# Nanobody design against an EscE/YscE/SsaE family co-chaperone

The target is an EscE/YscE/SsaE family type III secretion system needle protein co-chaperone from Candidatus Competibacteraceae.

Target sequence: MTSPQTAHCFPLEDELQADGQGVLRRLLLEDLSQQAAQIKRVLDGGVAPAEFERVYNLHNAINAAATVVEKVWQRFHPA

Starting nanobody, numbered sequentially along the chain: DVQLQASGGGSVQAGGSLRLSCVASQNILSMIWLGWYRQVPGSQRERVALIVGGRTDLAGSVEGRFTISRDNAKNSIYLQMNNLKPEDSAVYYCRAASDKAYWGQGTQVTVSS

Modelled complex:
Amino acid sequence: MTSPQTAHCFPLEDELQADGQGVLRRLLLEDLSQQAAQIKRVLDGGVAPAEFERVYNLHNAINAAATVVEKVWQRFHPA
Amino acid sequence: DVQLQASGGGSVQAGGSLRLSCVASQNILSMIWLGWYRQVPGSQRERVALIVGGRTDLAGSVEGRFTISRDNAKNSIYLQMNNLKPEDSAVYYCRAASDKAYWGQGTQVTVSS
């Protein structure tokens, strides 16, 4: 059972705010993209029915995290 | 909560080397990113090095001289500092982040001419 977290302050917000050159953003997005690709290969190769929902939810969570990283960074560094 | 204990600072002459260590009270595999920062009095903390997954980055001012690494079995993060310059003198802090961000208490590095 996962507990919902109240989003008072995304724990990376201060670091993403300080990340003017986008180094932290790039490293995070590259890592998340690699993780998503690995999970997708698992899903495409088939998972046991008992594991499918867990693996699928993990894939969705990784993609959502990538979206959050990009949106938070852009909020502090508008073009 | 994760506790971070930084150590390995000291006084060295320019051109010398130091290795900083940071031991975490919990498994560092669960951390989103790990890093080393430094601060001189009157300035903001500056990011020196990062690890995110298997990827690392070093600030331009220390690239080629410093190396960040980790030992997951020892729950430890390291900063190897070579060819130290007086400009590297600072309090060095390790940081680990997951759903929360944690700081070590810092270790002083002093580089004399």

All structures and effects on binding described here come from computational prediction, not from experiment.

## CDR2 and the target's Leu27 helix

The first variant changes the binder's Leu58 to Tyr, and predicted affinity falls relative to the starting design. This CDR2 leucine has no stable contact with the target, and the tyrosine variant cannot be placed with confidence, so the contacts leave the loss unexplained.

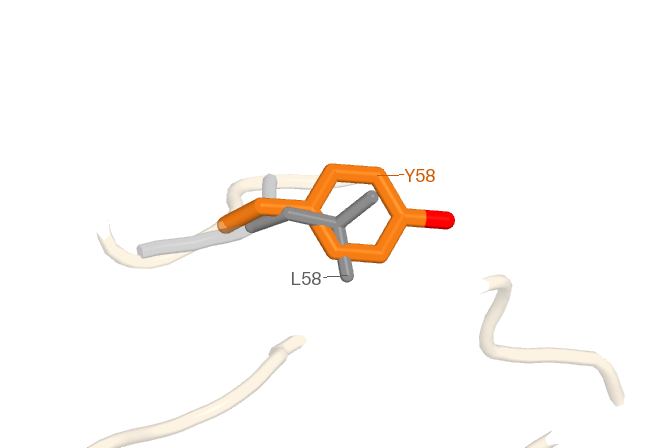
Leu58 to Tyr, overlaid on the earlier pose, with the old side chain gray, the new one orange and no target residue (blue in other close-ups) near enough to draw. In every panel, a dashed line is a polar contact in that particular model; the text follows the consensus of the predictions, so the two can differ.

Combining Arg55 to Thr in CDR2 with Asp99 to Val in CDR3 gives a poorer predicted binder. Arg55 lies against the target's Leu27 and Glu30 and hydrogen-bonds to Gln34, while Asp99 only grazes its Pro11. No reliable pose emerges, and either mutation could be responsible.

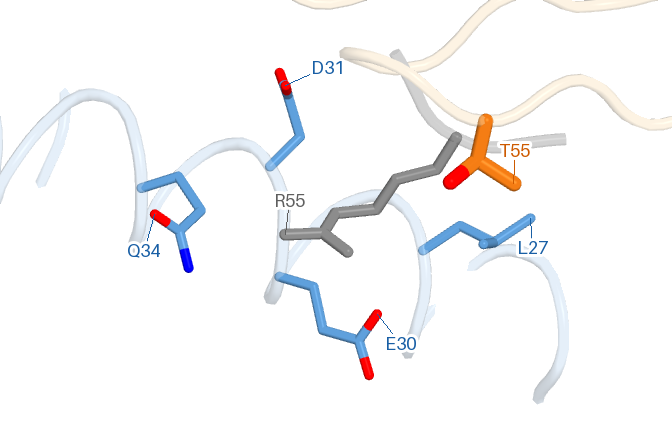
Arg55 to Thr, with target Leu27, Glu30, Asp31 and Gln34.

With Val52 to Leu, predicted binding is reduced. The valine nestles against the target's Leu27, Leu28 and Asp31, whereas the leucine variant has no dependable pose. Leucine is also hydrophobic, so its extra length or different branching may be the difficulty.

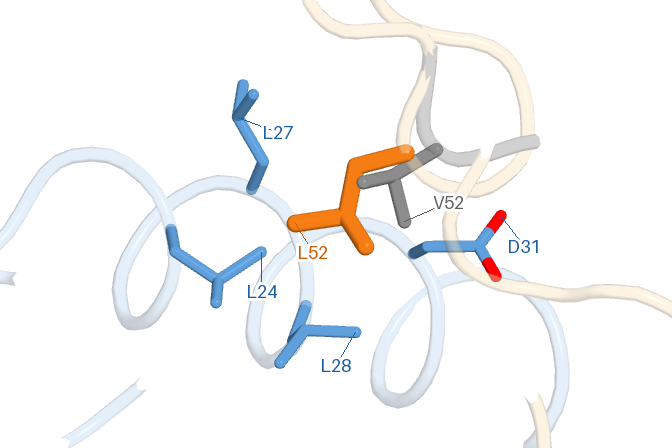
Val52 to Leu, overlaid on the earlier pose, with target Leu24, Leu27, Leu28 and Asp31.

## Around the target's Leu28 and Glu15

Ile32 to Met, in CDR1, comes out ahead in the prediction and becomes the current lead. Isoleucine hardly reaches the target's Leu28, but the longer, flexible methionine rests against it, plausibly burying more hydrophobic surface. The binder's framework Arg47 also gains a salt bridge to target Glu15.

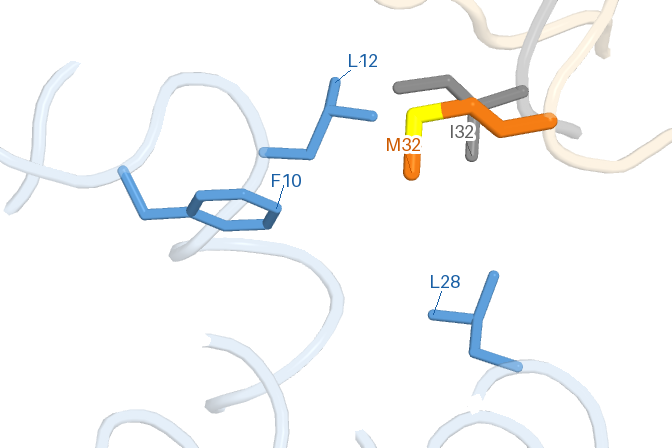
Ile32 to Met, with target Phe10, Leu12 and Leu28.

Predicted affinity rises with Arg95 to Lys in CDR3, and this mutation is carried forward too. Both residues form a salt bridge with the target's Glu15, so the contacts do not account for the gain. The slimmer lysine may simply fit more easily.

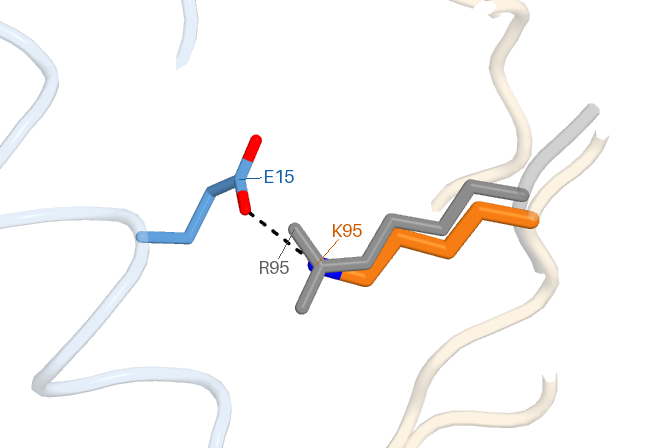
Arg95 to Lys, with target Glu15.

## Position 55 and the target's Glu30

Arg55 to Tyr scores below the current lead in the prediction. In the lead, arginine touches the target's Leu27 and Glu30 and forms a salt bridge with the latter. Tyrosine lies on Glu30 and Asp31 without that charge pairing. Elsewhere, the binder's Tyr37 and Arg47 lose contacts with Glu15, and its Ala101 with Pro11, suggesting that the bulky ring shifts the whole nanobody.

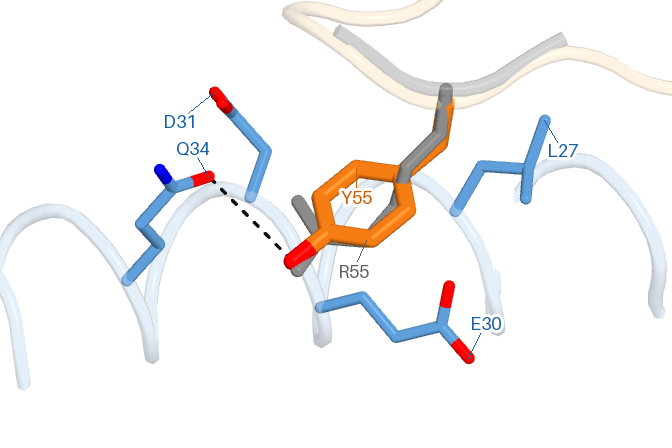
Arg55 to Tyr, with target Leu27, Glu30, Asp31 and Gln34.

## CDR1, CDR3 and the target's Pro11 to Glu15 stretch

Trp33 to Phe together with Ala97 to Leu yields a better predicted binder, which takes over as the current lead. Phenylalanine keeps tryptophan's contacts with the target's Glu15 and Leu24 but gives up Leu12. Leu97 covers Pro11, Leu12 and Glu15, where alanine had no lasting contact. The gain comes even though the binder's Met32 leaves Leu28 and its Tyr37 leaves Glu15. The smaller ring may make room for the leucine, but neither mutation is tested alone.

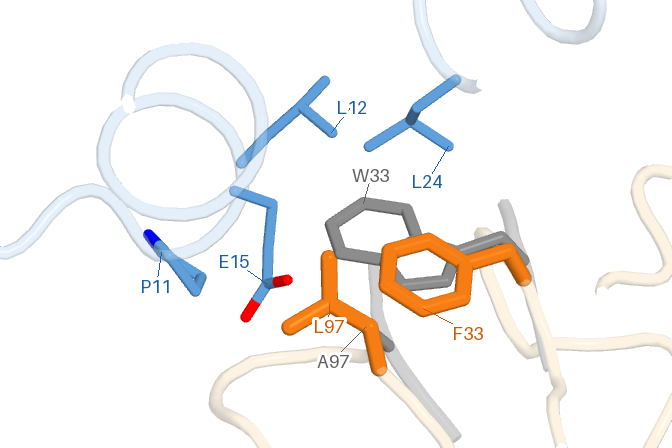
Trp33 to Phe and Ala97 to Leu, with target Pro11, Leu12, Glu15 and Leu24.

When Leu97 to Gly is paired with Ala101 to Pro, predicted affinity falls steeply. Glycine removes the side chain covering the target's Pro11, Leu12 and Glu15, and proline constrains the backbone at a position that only brushes Glu15. Either could unsettle CDR3, and the pose becomes uncertain.

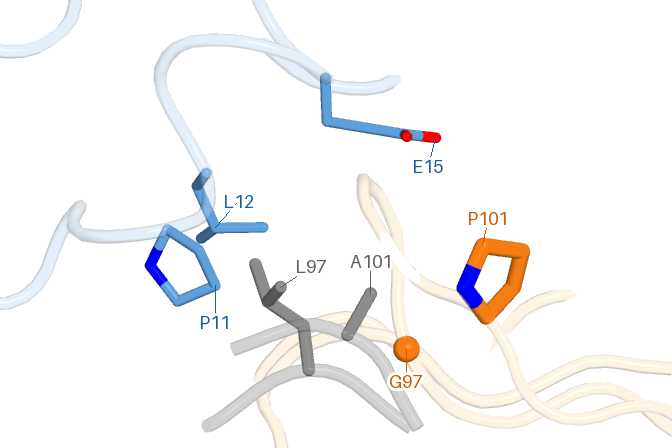
Leu97 to Gly and Ala101 to Pro, with target Pro11, Leu12 and Glu15.

Ala101 to Arg leaves predicted binding essentially unchanged, so alanine stays. Arginine turns a marginal contact with the target's Glu15 into salt bridges with both Asp14 and Glu15. The cost of stripping water from these charges may cancel the benefit of pairing them.

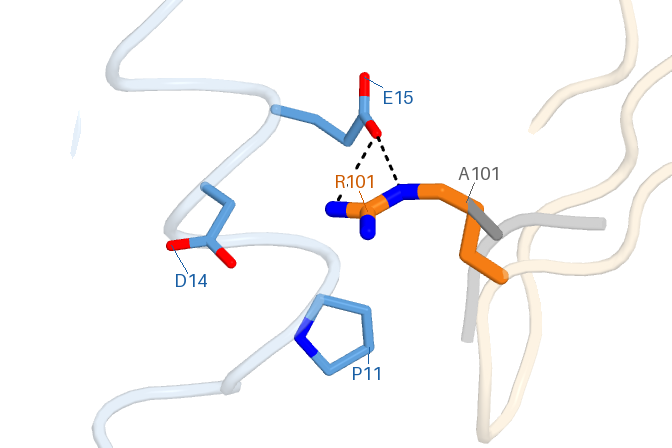
Ala101 to Arg, with target Pro11, Asp14 and Glu15.

Lys100 to Arg comes out about level in the prediction and is not kept. Both side chains only skim the target's Pro11, consistent with a peripheral position where one positive residue serves as well as the other.

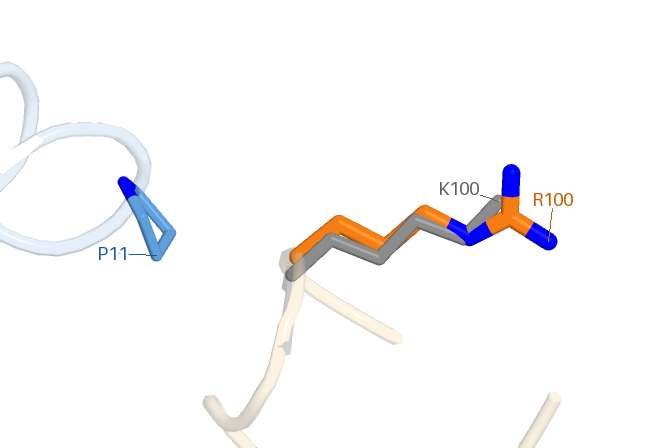
Lys100 to Arg, with target Pro11.

Predicted affinity holds roughly steady with Phe33 to Met, and the current lead keeps phenylalanine. Methionine retains the contact with the target's Leu24 and drops the one with Glu15. This suggests that hydrophobic cover of Leu24 matters more here than an aromatic ring.

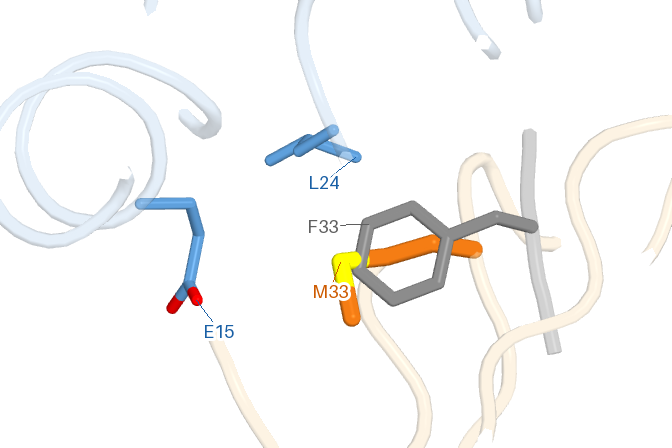
Phe33 to Met, with target Glu15 and Leu24.

Phe33 to Arg makes a far poorer predicted binder. The ring's contacts with the target's Glu15 and Leu24 give way to an unreliable pose. Although Glu15 offers a possible partner, a charge is probably costly beside the hydrophobic Leu24.

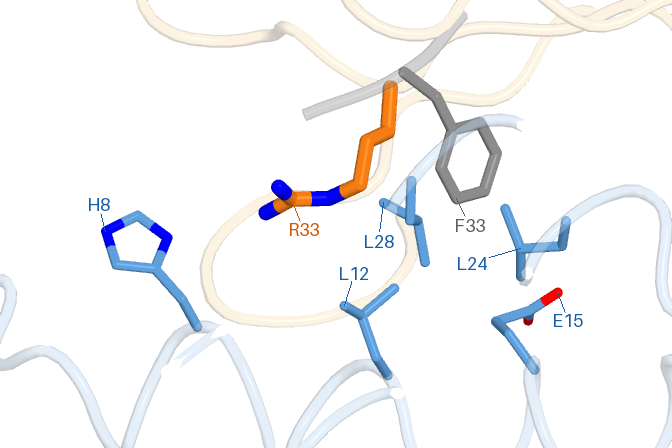
Phe33 to Arg, with target His8, Leu12, Glu15, Leu24 and Leu28.

## CDR2 along the target's Val23 to Gln34 face

Predicted binding is sharply reduced by Asp57 to Phe. The aspartate sits against the target's Val23 and Leu27 and forms a salt bridge with Arg26. Phenylalanine cannot supply that charge and adds considerable bulk, either of which may explain why the model finds no convincing placement.

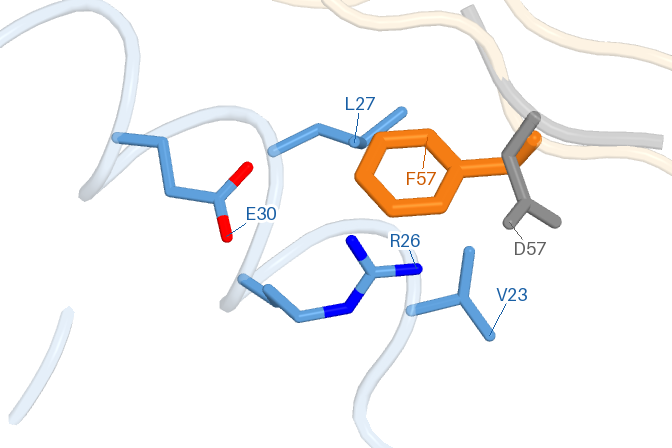
Asp57 to Phe, overlaid on the earlier pose, with target Val23, Arg26, Leu27 and Glu30.

Val52 to Ile plus Leu97 to Val lands far behind the current lead in the prediction. Isoleucine keeps valine's contacts with the target's Leu27, Leu28 and Asp31, while the shorter Val97 holds Pro11 and Leu12 but misses Glu15. The binder's Phe33 gains Leu12 and its Arg55 gains Leu27, but the Leu50–Leu24 contact, the Arg55–Gln34 hydrogen bond and the Asp57–Arg26 salt bridge all disappear. Small size changes seem to reseat the interface, though the two effects cannot be separated.

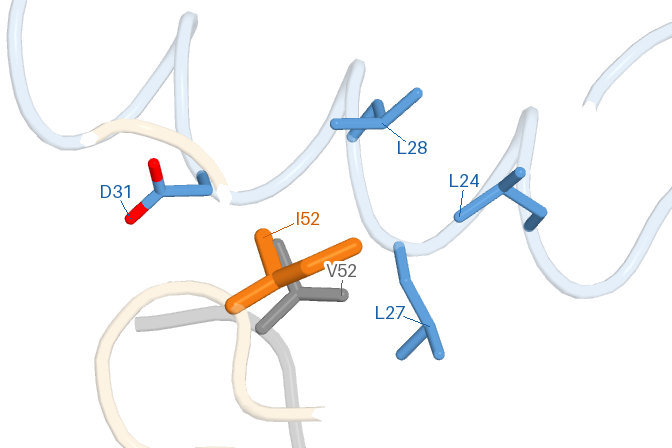
Val52 to Ile, with target Leu24, Leu27, Leu28 and Asp31.

A variant carrying Leu50 to Phe and Gly53 to Gln scores far below the current lead for predicted binding. The ring adds the target's Val23 to leucine's contacts with Leu24 and Leu27, and glutamine, like glycine, scarcely meets Asp31. The binder's Tyr37 and Arg47 gain polar bonds to Glu15, but its Val52 loses Leu27, Leu28 and Asp31. The added bulk may lever that part of CDR2 off the helix.

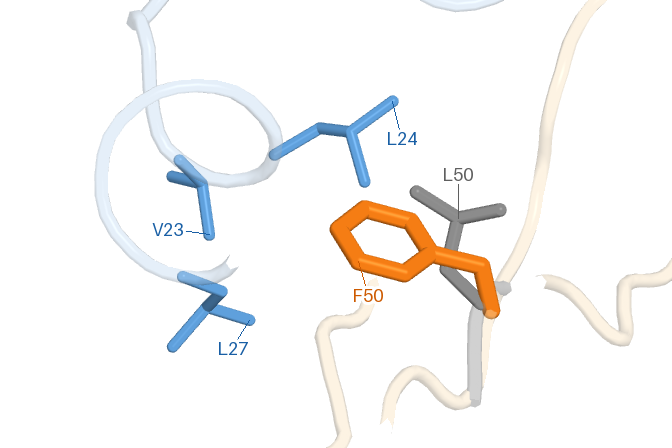
Leu50 to Phe, with the old binder overlaid on the new pose beside target Val23, Leu24 and Leu27.

Gly53 to Thr with Asp99 to Glu brings a large fall in predicted affinity. The original residues make only glancing contact with the target's Asp31 and Pro11, respectively, and the variant has no trustworthy pose. The CDR2 turn may need glycine's flexibility, but this pairing cannot establish that.

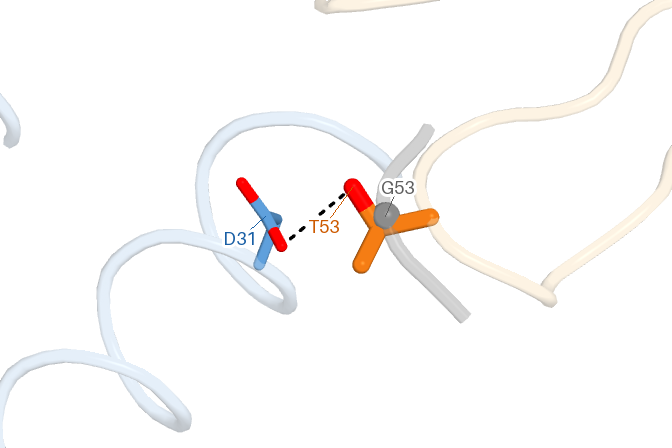
Gly53 to Thr, with target Asp31.

With Arg55 to Asn, predicted binding is improved, and the variant becomes the current lead. Asparagine gives up arginine's packing and salt bridge with the target's Glu30 but keeps the hydrogen bond to Gln34. The salt bridge therefore looks dispensable, and a compact amide may reach Gln34 with less loss of flexibility. Tyrosine made no such bond, and threonine was tried only alongside another mutation.

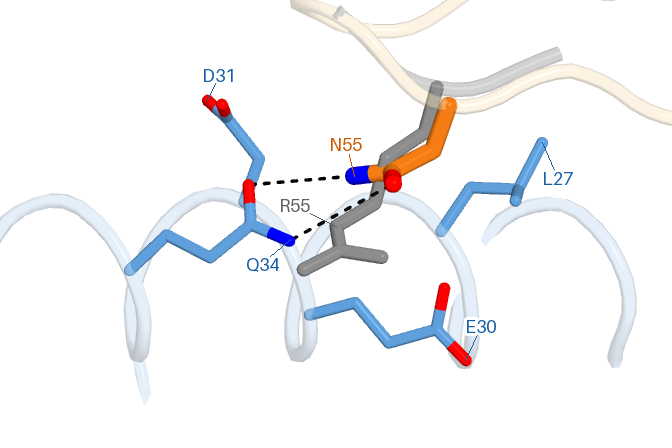
Arg55 to Asn, with target Leu27, Glu30, Asp31 and Gln34.

Val52 to Phe comes out far behind in the prediction. Valine's fit against the target's Leu27, Leu28 and Asp31 is replaced by a pose too uncertain to interpret. Together with the leucine and isoleucine variants, this points to a space with little room beyond valine.

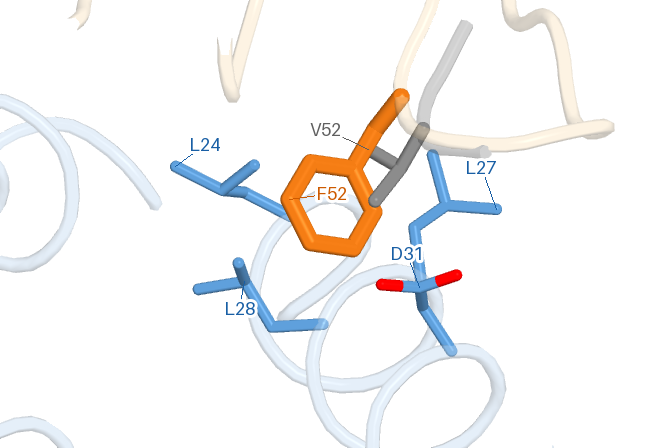
Val52 to Phe, with target Leu24, Leu27, Leu28 and Asp31.

## What the predictions favor

The best design overall carries Ile32 to Met, Trp33 to Phe, Arg55 to Asn, Arg95 to Lys and Ala97 to Leu. It is a far better predicted binder than the starting nanobody, with a moderately confident modelled interface.

Its sequence: DVQLQASGGGSVQAGGSLRLSCVASQNILSMMFLGWYRQVPGSQRERVALIVGGNTDLAGSVEGRFTISRDNAKNSIYLQMNNLKPEDSAVYYCKALSDKAYWGQGTQVTVSS

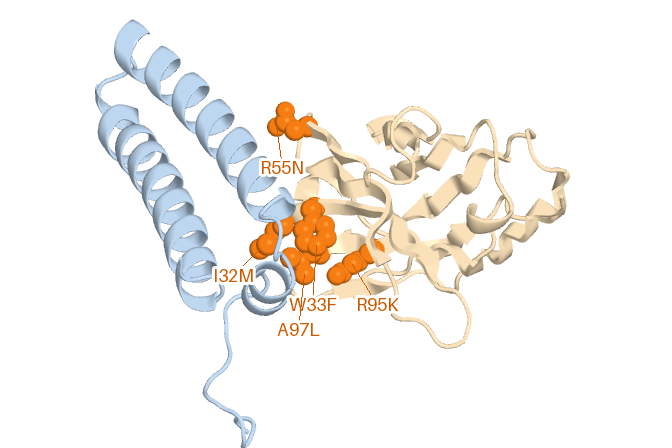
The final complex, with the target pale blue, the binder pale orange and side chains that differ from the start as orange spheres.

The predictions favor closely fitted hydrophobic side chains over the target's leucines. The binder's Leu50 covers Leu24 and Leu27, and its Val52 covers Leu27 and Leu28. Position 33 suits Phe or Met against Leu24. Leu97 spans the target's Pro11, Leu12 and Glu15, and Met32, which first reached Leu28, now also rests on Leu12.

Around this core, the favored design pairs binder Lys95 with target Glu15, Arg47 with Asp19, and Asp57 with Arg26. A small amide at binder position 55 hydrogen-bonds to the target's Gln34.

The predictions argue against enlarging the binder's Val52, placing arginine at 33, or putting the tested aromatic residues at 55, 57 or 58. Shrinking Leu97, enlarging Leu50 and replacing Gly53 also look risky, though each is seen only in double mutants. Arginine at 100 or 101 brings no clear predicted gain, even where it adds salt bridges.